The surface this binder covers on its target, a bacterial DUF5615 domain-containing protein, takes in helical segments, a short strand and nearby loops, including the C-terminal tail. The binder is an antibody Fv whose heavy chain (HC) and light chain (LC) are each numbered sequentially. Residues without a chain label belong to the target.

Target: MKIRFQADADLRRPIVTGLKRRESAIDFRTAQEAGLAGLDDLMVLGIAADEERLLVSHDVNTMPEHFARFIETRTSAGVILISQQLSYRDAIEGLLRVWITTEAEDWRNILSFLPR

Starting design: VH: QVQLPESGPRLVKPSETLSLTCSVSGESINNPFTIWTWIRQHPGKGLEWIGNIYKNGYTDYSPSLKTRLTISIDTSKNQFYLRLNSATAADTAVYYCARVDDLMIIRPPLFYGMDVWGQGTTVTVSS VL: DIVMTQSPLSLPVTPGEPASISCRSSQSFDPSQGPLFIDWYLQKPGQSPQLLIYLASNRFSGVPDRFSGSGSGTYFTLKISRVEAEDVGVYYCMQSLQLPPTFGQGTKVEIK

The predicted pose of the binder on its target:
Amino acid sequence: MKIRFQADADLRRPIVTGLKRRESAIDFRTAQEAGLAGLDDLMVLGIAADEERLLVSHDVNTMPEHFARFIETRTSAGVILISQQLSYRDAIEGLLRVWITTEAEDWRNILSFLPR
Amino acid sequence: QVQLPESGPRLVKPSETLSLTCSVSGESINNPFTIWTWIRQHPGKGLEWIGNIYKNGYTDYSPSLKTRLTISIDTSKNQFYLRLNSATAADTAVYYCARVDDLMIIRPPLFYGMDVWGQGTTVTVSS
Amino acid sequence: DIVMTQSPLSLPVTPGEPASISCRSSQSFDPSQGPLFIDWYLQKPGQSPQLLIYLASNRFSGVPDRFSGSGSGTYFTLKISRVEAEDVGVYYCMQSLQLPPTFGQGTKVEIK
């Protein structure tokens, strides 16, 4: 199945809108659509997991530990962490590459960083 | 154990196409988290990235070579290929194929890098 | 493209002596923003390159603990605490933050 993405509240909006412009078939749910503002990492992981969405976040420092604890008891559809240093173009290209080259099933309980 | 022998003609005439094969043994090339890579090394010089290919045929090309470069994959033969059109003496190099293994593990941290390399094949472009 | 500049380009050593190789990048890498996409490779005489260090500081499987990597920002270091004869060859740093991935020029480590 094709990956369905979930944007975390801290993900820069041009990444979401730019990716959807590059490929209109990509299902990318916004943090506003999912009501993620103000929620902690474990709740965000839970909401993404309930929707079987791959979470995309800039929270490179704390998400790995929270993810490790989350998957002890629940199945995640995956997490991609993106550095704030990465330009919009490189972030969009990296996510597009992931969507093209992998399937949703490949990301079960997997956390990765961009770039790849 | 995984091995990546390179093969192809060692002498190419100017303006002709440089063509190489990387044969993957010890694992399936059809892996979602593996990137298959071509690297070259000019005589007496350092390493230069040529391009990547993924199991589904998606490619990334070096900008300096992009207009002449085709990388392709045949998962049924467990092989990937390099084709560089309009060869010149500047394309004389040792050509390597390599595996980038992007195995994301929760604990310990993830790792990147070209962890398996072919033995290299020297290609000379001359009259 | 990110330019990687190595120093020194030639490093004669005596076995048992420490060695240090530096790599400077044209763009800053911030450890607070995630992994530092810097690798180190060794190409022994007549061989293909082999991975030593990934993500600036992690030793690849089977690499002796005398090798260590460190750095952030624009400056990265590979250290060999006690050089052995088998450590001779050309060391390359490489960045993989941006396409194209780019290598340093190499540092030739040799006995005497």
């Amino acid at each position: 199945m094709k990956i369905r993405f979930q944007a975390d509240a801290d993900l820069r909006r041009p990444i979401v809108t730019g990716l959807k412009r590059r490929e209109s078939a990509i299902d990318f749910r916004t943090a506003q659509e999912a009501g993620l503002a103000g929620l902690d990492d474990l709740m965000v992981l839970g909401i993404a997991a309930d929707e079987e969405r791959l979470l995309v976040s800039h929270d490179v420092n704390t998400m790995p530990e929270h993810f490790a604890r989350f998957i002890e008891t629940r199945t995640s559809a995956g997490v991609i962490l993106i550095s704030q240093q990465l330009s919009y173009r490189d972030a969009i290209e990296g996510l597009l590459r992931v969507w093209i080259t992998t399937e949703a099933e490949d990301w079960r309980n997997i956390l990765s960083f961009l770039p790849r | 154990q995984v091995q990546l022998p390179e093969s192809g003609p060692r002498l190419v005439k100017p303006s002709e196409t440089l063509s190489l094969t990387c044969s993957v043994s010890g694992e399936s090339i059809n892996n979602p988290f593996t990137i298959w890579t071509w690297i070259r090394q000019h005589p007496g010089k350092g390493l230069e990235w040529i391009g990547n290919i993924y199991k589904n045929g998606y490619t990334d090309y070096s900008p300096s070579l992009k207009t002449r470069l085709t990388i392709s994959i045949d998962t049924s033969k467990n092989q990937f290929y390099l084709r560089l059109n309009s060869a010149t003496a500047a394309d004389t190099a040792v050509y390597y194929c390599a595996r980038v293994d992007d195995l994301m593990i929760i604990r310990p941290p993830l790792f990147y890098g070209m962890d398996v390399w072919g033995q290299g094949t020297t290609v000379t472009v001359s009259s | 493209d990110i330019v990687m500049t190595q120093s020194p380009l030639s490093l004669p050593v005596t076995p048992g002596e420490p060695a240090s190789i530096s790599c400077r990048s044209s763009q800053s890498f911030d450890p607070s923003q995630g992994p530092l996409f810097i690798d180190w490779y060794l190409q022994k005489p007549g061989q293909s390159p082999q991975l030593l260090i990934y993500l600036a500081s992690n030793r690849f499987s089977g690499v002796p603990d005398r090798f260590s990597g460190s750095g952030s920002g624009t400056y990265f270091t590979l250290k060999i605490s006690r050089v052995e004869a088998e450590d001779v060859g050309v060391y390359y740093c490489m960045q993989s933050l941006q396409l194209p991935p780019t290598f340093g020029q190499g540092t030739k480590v040799e006995i005497k």

All structures and outcomes here are computed, and none has been confirmed by experiment. Each mutant is built on and compared with the template, meaning the best design so far.

Q: What does HC P32H + I35Y + Y54Q do to the starting design?

A: It brings a large predicted loss. In the template, HC P32 rests against D106, HC Y54 lies against R97 and T101, and HC I35 grazes R116. The mutant cannot be placed reliably on the target, so its contacts offer no explanation.

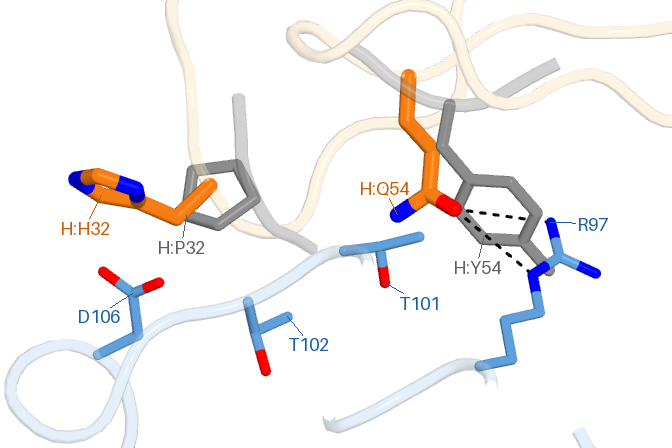
HC P32H + Y54Q near R97, T101 and D106, with old side chains gray, new ones orange and target residues blue. Only one of the repeated predictions is pictured each time, with dashes for its possible hydrogen bonds; a bond that most other predictions lack is treated as absent in the text.

Q: How does HC Y54K + LC F29L + LC G34S fare?

A: It underperforms in silico. HC K54 hydrogen-bonds to T101 but brings a positive charge close to R97, which probably repels it. The antibody sits differently, with LC L29 losing a faint contact with Q85 and LC S34 brushing D90 instead of V60 and F113.

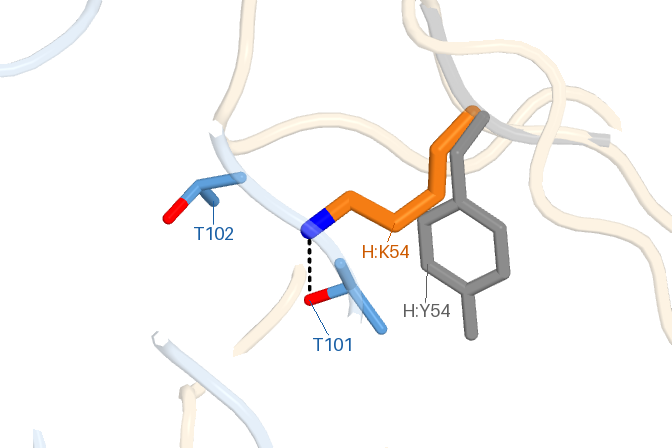
HC Y54K beside T101 and T102, with the template overlaid on the mutant's pose.

Q: What comes of HC M104I + LC F37Y?

A: This pair gives a predicted gain and becomes the template. LC Y37 keeps the ring contact with P115 and adds a hydrogen bond to its backbone, which phenylalanine's side chain cannot make. HC I104 meets I110 as methionine did, and HC F33 now reaches I110 too. Either mutation could be responsible.

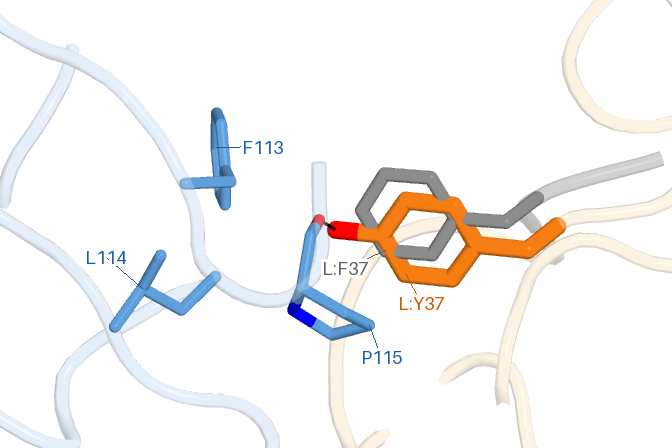
LC F37Y beside F113, L114 and P115.

Q: What is the effect of HC Y58W + LC D30G?

A: It is predicted to impair binding. The bulkier HC W58 retains I100 and T101 but leaves R97, while LC G30 gives up a marginal contact with Q85. As the antibody moves, HC Y54 stops leaning on R97, and HC L103 parts from S112 and F113.

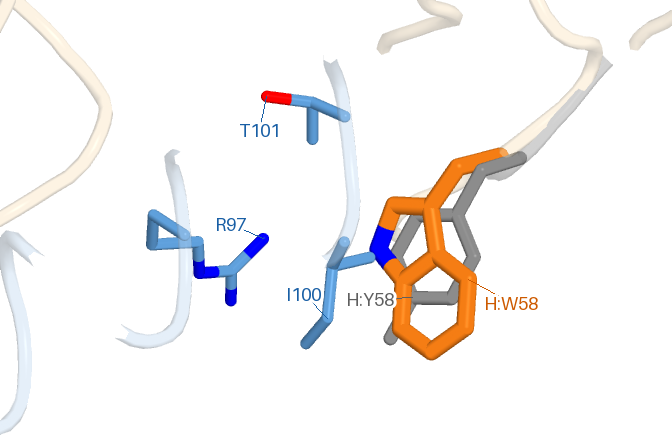
HC Y58W near R97, I100 and T101, with the two binders overlaid.

Q: How does HC Y58Q + HC I104V + LC P35I compare?

A: The result is a predicted loss. HC Q58 keeps only I100, the shorter HC V104 slips off I110, and LC I35 meets P115 instead of F113. The displaced antibody gains polar contacts with R97, T101 and D106, but loses the salt bridge from HC D102 to R116.

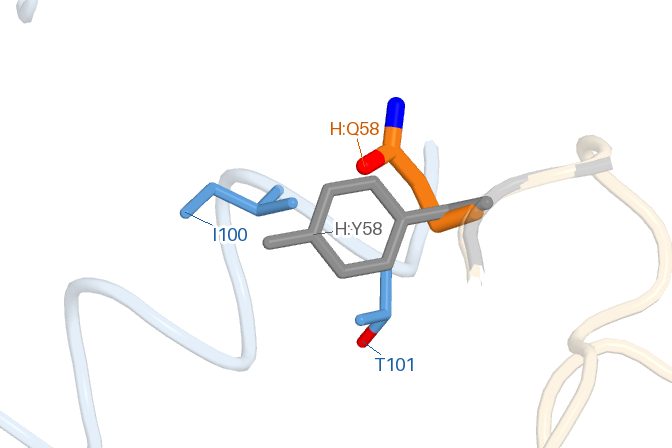
HC Y58Q near I100 and T101, with the two binders overlaid.

Q: What happens with HC L103V + HC I105F + LC Y37S?

A: It is predicted to be damaging. In the template, HC L103 and HC I105 hold the target's strand, hydrogen-bonding through their backbones to S112 and L111 respectively, and both touch F113. These contacts vanish as the binder moves and HC F105 settles against V98. The small LC S37 also loses P115, so the cause may be shared.

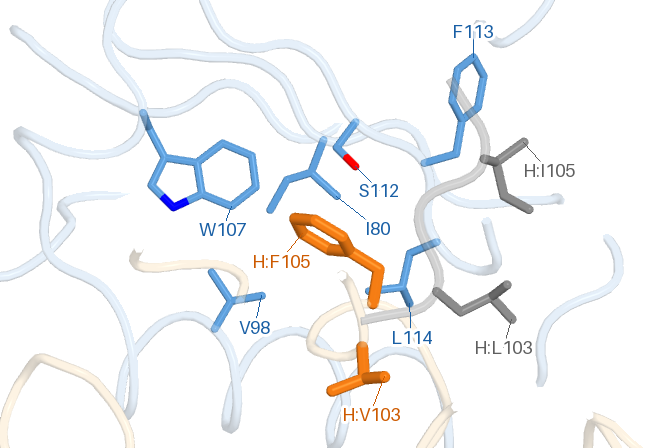
HC L103V + I105F overlaid near V98, S112 and F113.

Q: And HC P32V + F33A + Y58F?

A: This mutant underperforms badly in silico. Alanine removes the HC F33 ring that covers D106, W107 and I110, a plausible cost, while HC position 32 loses proline's rigidity and HC position 58 its hydroxyl. With no trustworthy model of the complex, the cause stays uncertain.

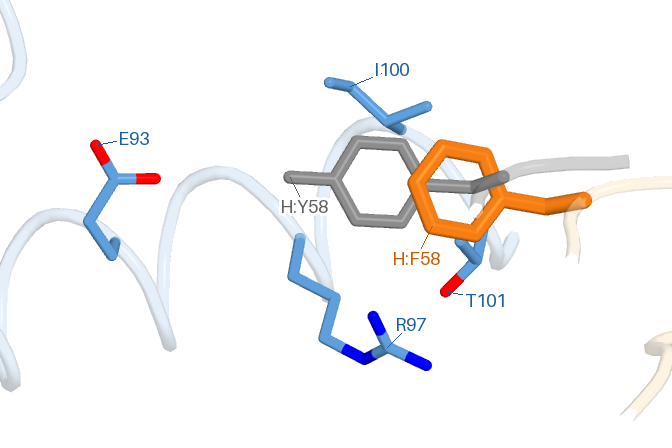
HC Y58F near E93, R97, I100 and T101.

Q: Where does LC D30R + Y37F lead?

A: It leads to a large predicted loss. Neither new residue holds on to the target, so the hydrogen bond to P115 disappears, and the repositioned antibody also loses the bond from HC L103 to S112. LC F37 does touch P115 in the starting design, so the missing hydroxyl may not be the whole story.

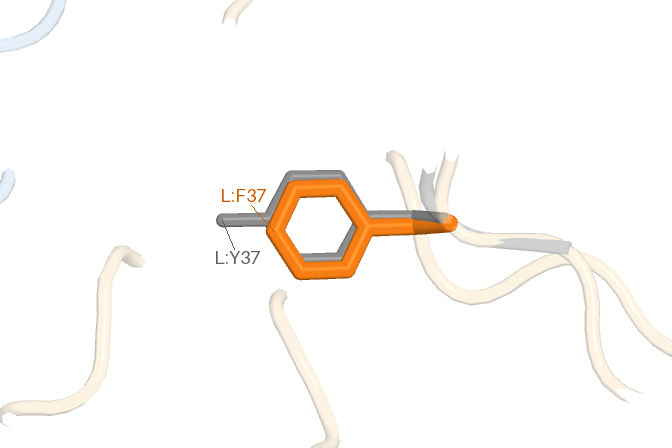
LC Y37F in overlay, with no target residue near enough to draw.

Q: What follows from HC D102M + L103Y?

A: Binding is predicted to be impaired. HC M102 touches W107 and R116 but, being uncharged, cannot keep the salt bridge to R116. HC Y103 preserves the backbone bond to S112 while trading F113 for R116. Both the lost charge pair and the lost hydrophobic contact may matter.

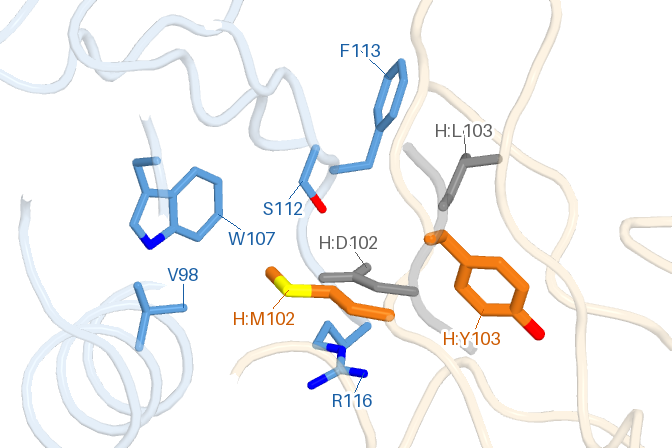
HC D102M + L103Y near W107, S112, F113 and R116.

Q: How does HC P32T + F33W + Y58L perform?

A: It is predicted to be severely damaging. HC T32 and HC W33 keep their predecessors' partners, though HC L58 loses I100. Elsewhere, hydrogen bonds from HC N56 to I100 and HC L103 to S112 disappear, while HC Y54 gains one to R97. These mixed changes only partly explain so large an effect.

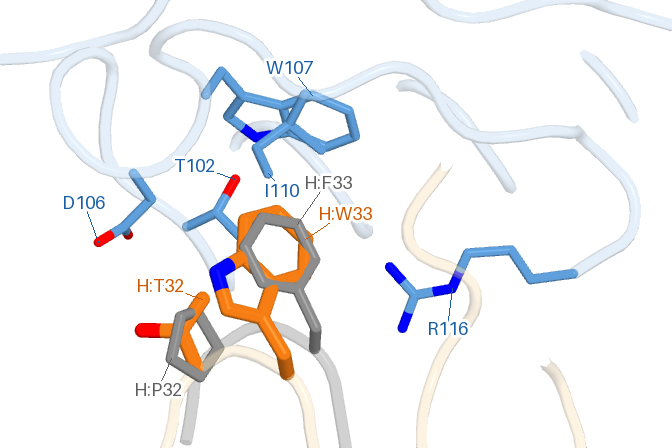
HC P32T + F33W near T102, D106, W107 and I110.

Q: What about HC D60E + LC Y37H?

A: The predicted loss is large. HC E60 still pairs with R97, but LC H37 loses both the ring contact and the hydrogen bond with P115. The binder moves, and HC D102 no longer forms its salt bridge with R116, suggesting a loosened hold on the target's tail.

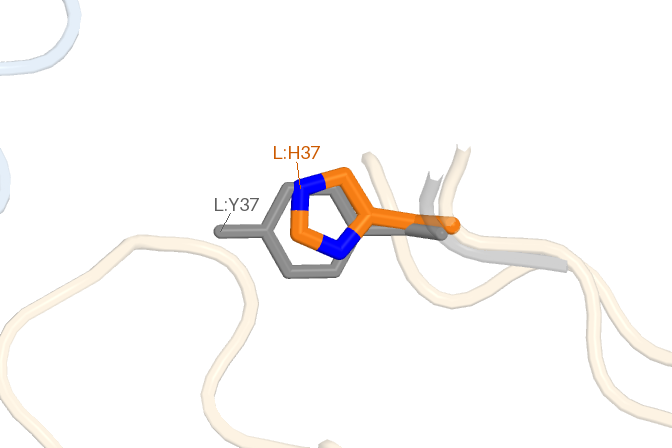
LC Y37H in overlay, with no target residue within drawing range.

Q: How does HC K55R + D102E + F111E turn out?

A: It outperforms the template in silico and replaces it. Where HC K55 only skims T101, HC R55 forms a salt bridge with D106. HC E102 preserves the pairing with R116, and HC position 111 has no lasting target contact before or after. The added bridge is a likely contributor, although no mutant isolates it.

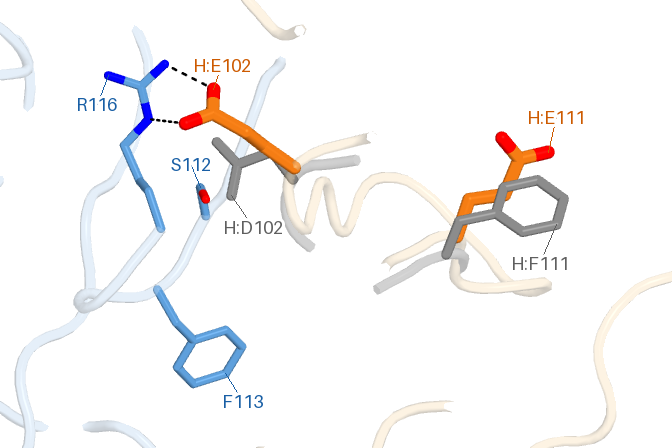
HC D102E + F111E shown with S112, F113 and R116.

Q: What results from HC D101V + HC I105W + LC Q33L?

A: The combination is predicted to be advantageous and is carried forward. HC W105 keeps the backbone bond to L111 and the contacts with L111 and F113, while its broad ring also reaches P64. LC L33 adds L86 alongside Q85, and HC position 101 stays out of contact. The binder resettles, gaining hydrogen bonds to R97, S83 and Q85 while shedding some other contacts. Wider hydrophobic coverage may explain the gain.

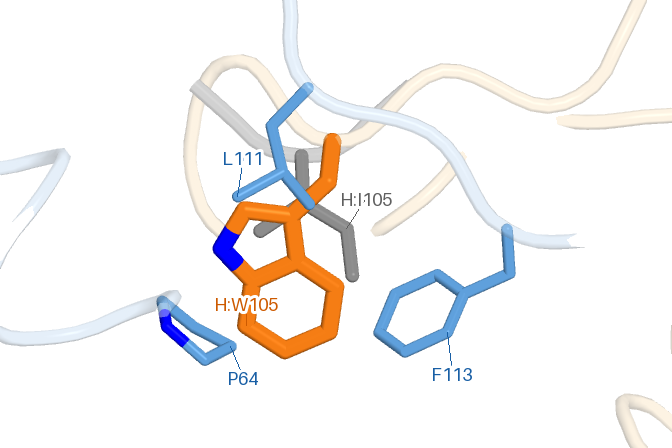
HC I105W beside P64, L111 and F113.

Q: What does HC R55Y + HC Y58N + LC S32Y do?

A: It is predicted to impair binding greatly. The mutations remove the charge that pairs with D106, the ring lying over I100 and T101, and the small serine bonded to S83 and Q85. The mutant's placement is too uncertain to show which matters most.

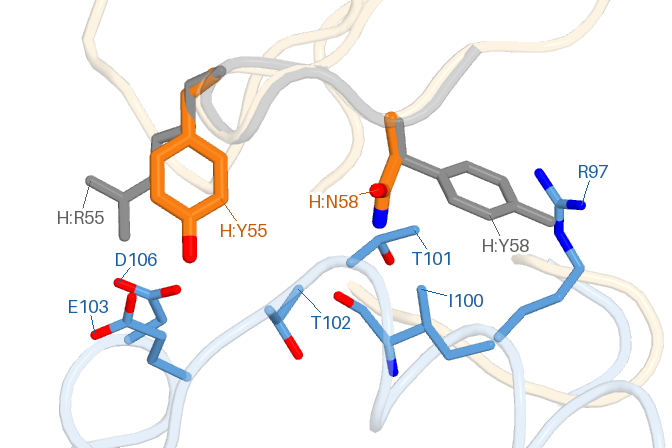
HC R55Y + Y58N laid onto the template's pose, near I100, T101 and D106.

The best design carries HC K55R + D101V + D102E + M104I + I105W + F111E and LC Q33L + F37Y. It far outperforms the starting design in silico, and its interface is predicted with confidence.

Final design: VH: QVQLPESGPRLVKPSETLSLTCSVSGESINNPFTIWTWIRQHPGKGLEWIGNIYRNGYTDYSPSLKTRLTISIDTSKNQFYLRLNSATAADTAVYYCARVVELIWIRPPLEYGMDVWGQGTTVTVSS VL: DIVMTQSPLSLPVTPGEPASISCRSSQSFDPSLGPLYIDWYLQKPGQSPQLLIYLASNRFSGVPDRFSGSGSGTYFTLKISRVEAEDVGVYYCMQSLQLPPTFGQGTKVEIK

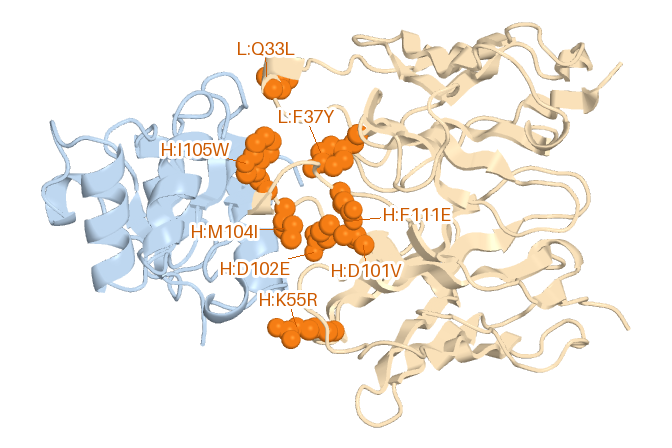
The whole final complex, with the target pale blue, the binder pale orange and side chains that differ from the start as orange spheres.

Against this target, the predictions favor a hydrophobic center flanked by matched charges. In the center, HC F33, HC I104 and HC I106 gather around I110, and the large aromatic HC W105 spans P64, L111 and F113. The backbones of HC L103 and HC W105 hydrogen-bond to the strand. Around them, acidic residues at HC positions 60 and 102 meet R97 and R116, and HC R55 meets D106.

Tyrosines are favored at HC positions 54 and 58, against the helix bearing R97, I100 and T101, and at LC position 37, which both touches P115 and bonds to its backbone. The small polar LC S32 and nonpolar LC L33 suit the loop from S83 to L86.

The predictions argue against a positive charge beside R97, a neutral residue at HC position 102, and replacing those tyrosines, HC F33 or HC L103. Because every mutant combines mutations, each of these preferences remains an inference.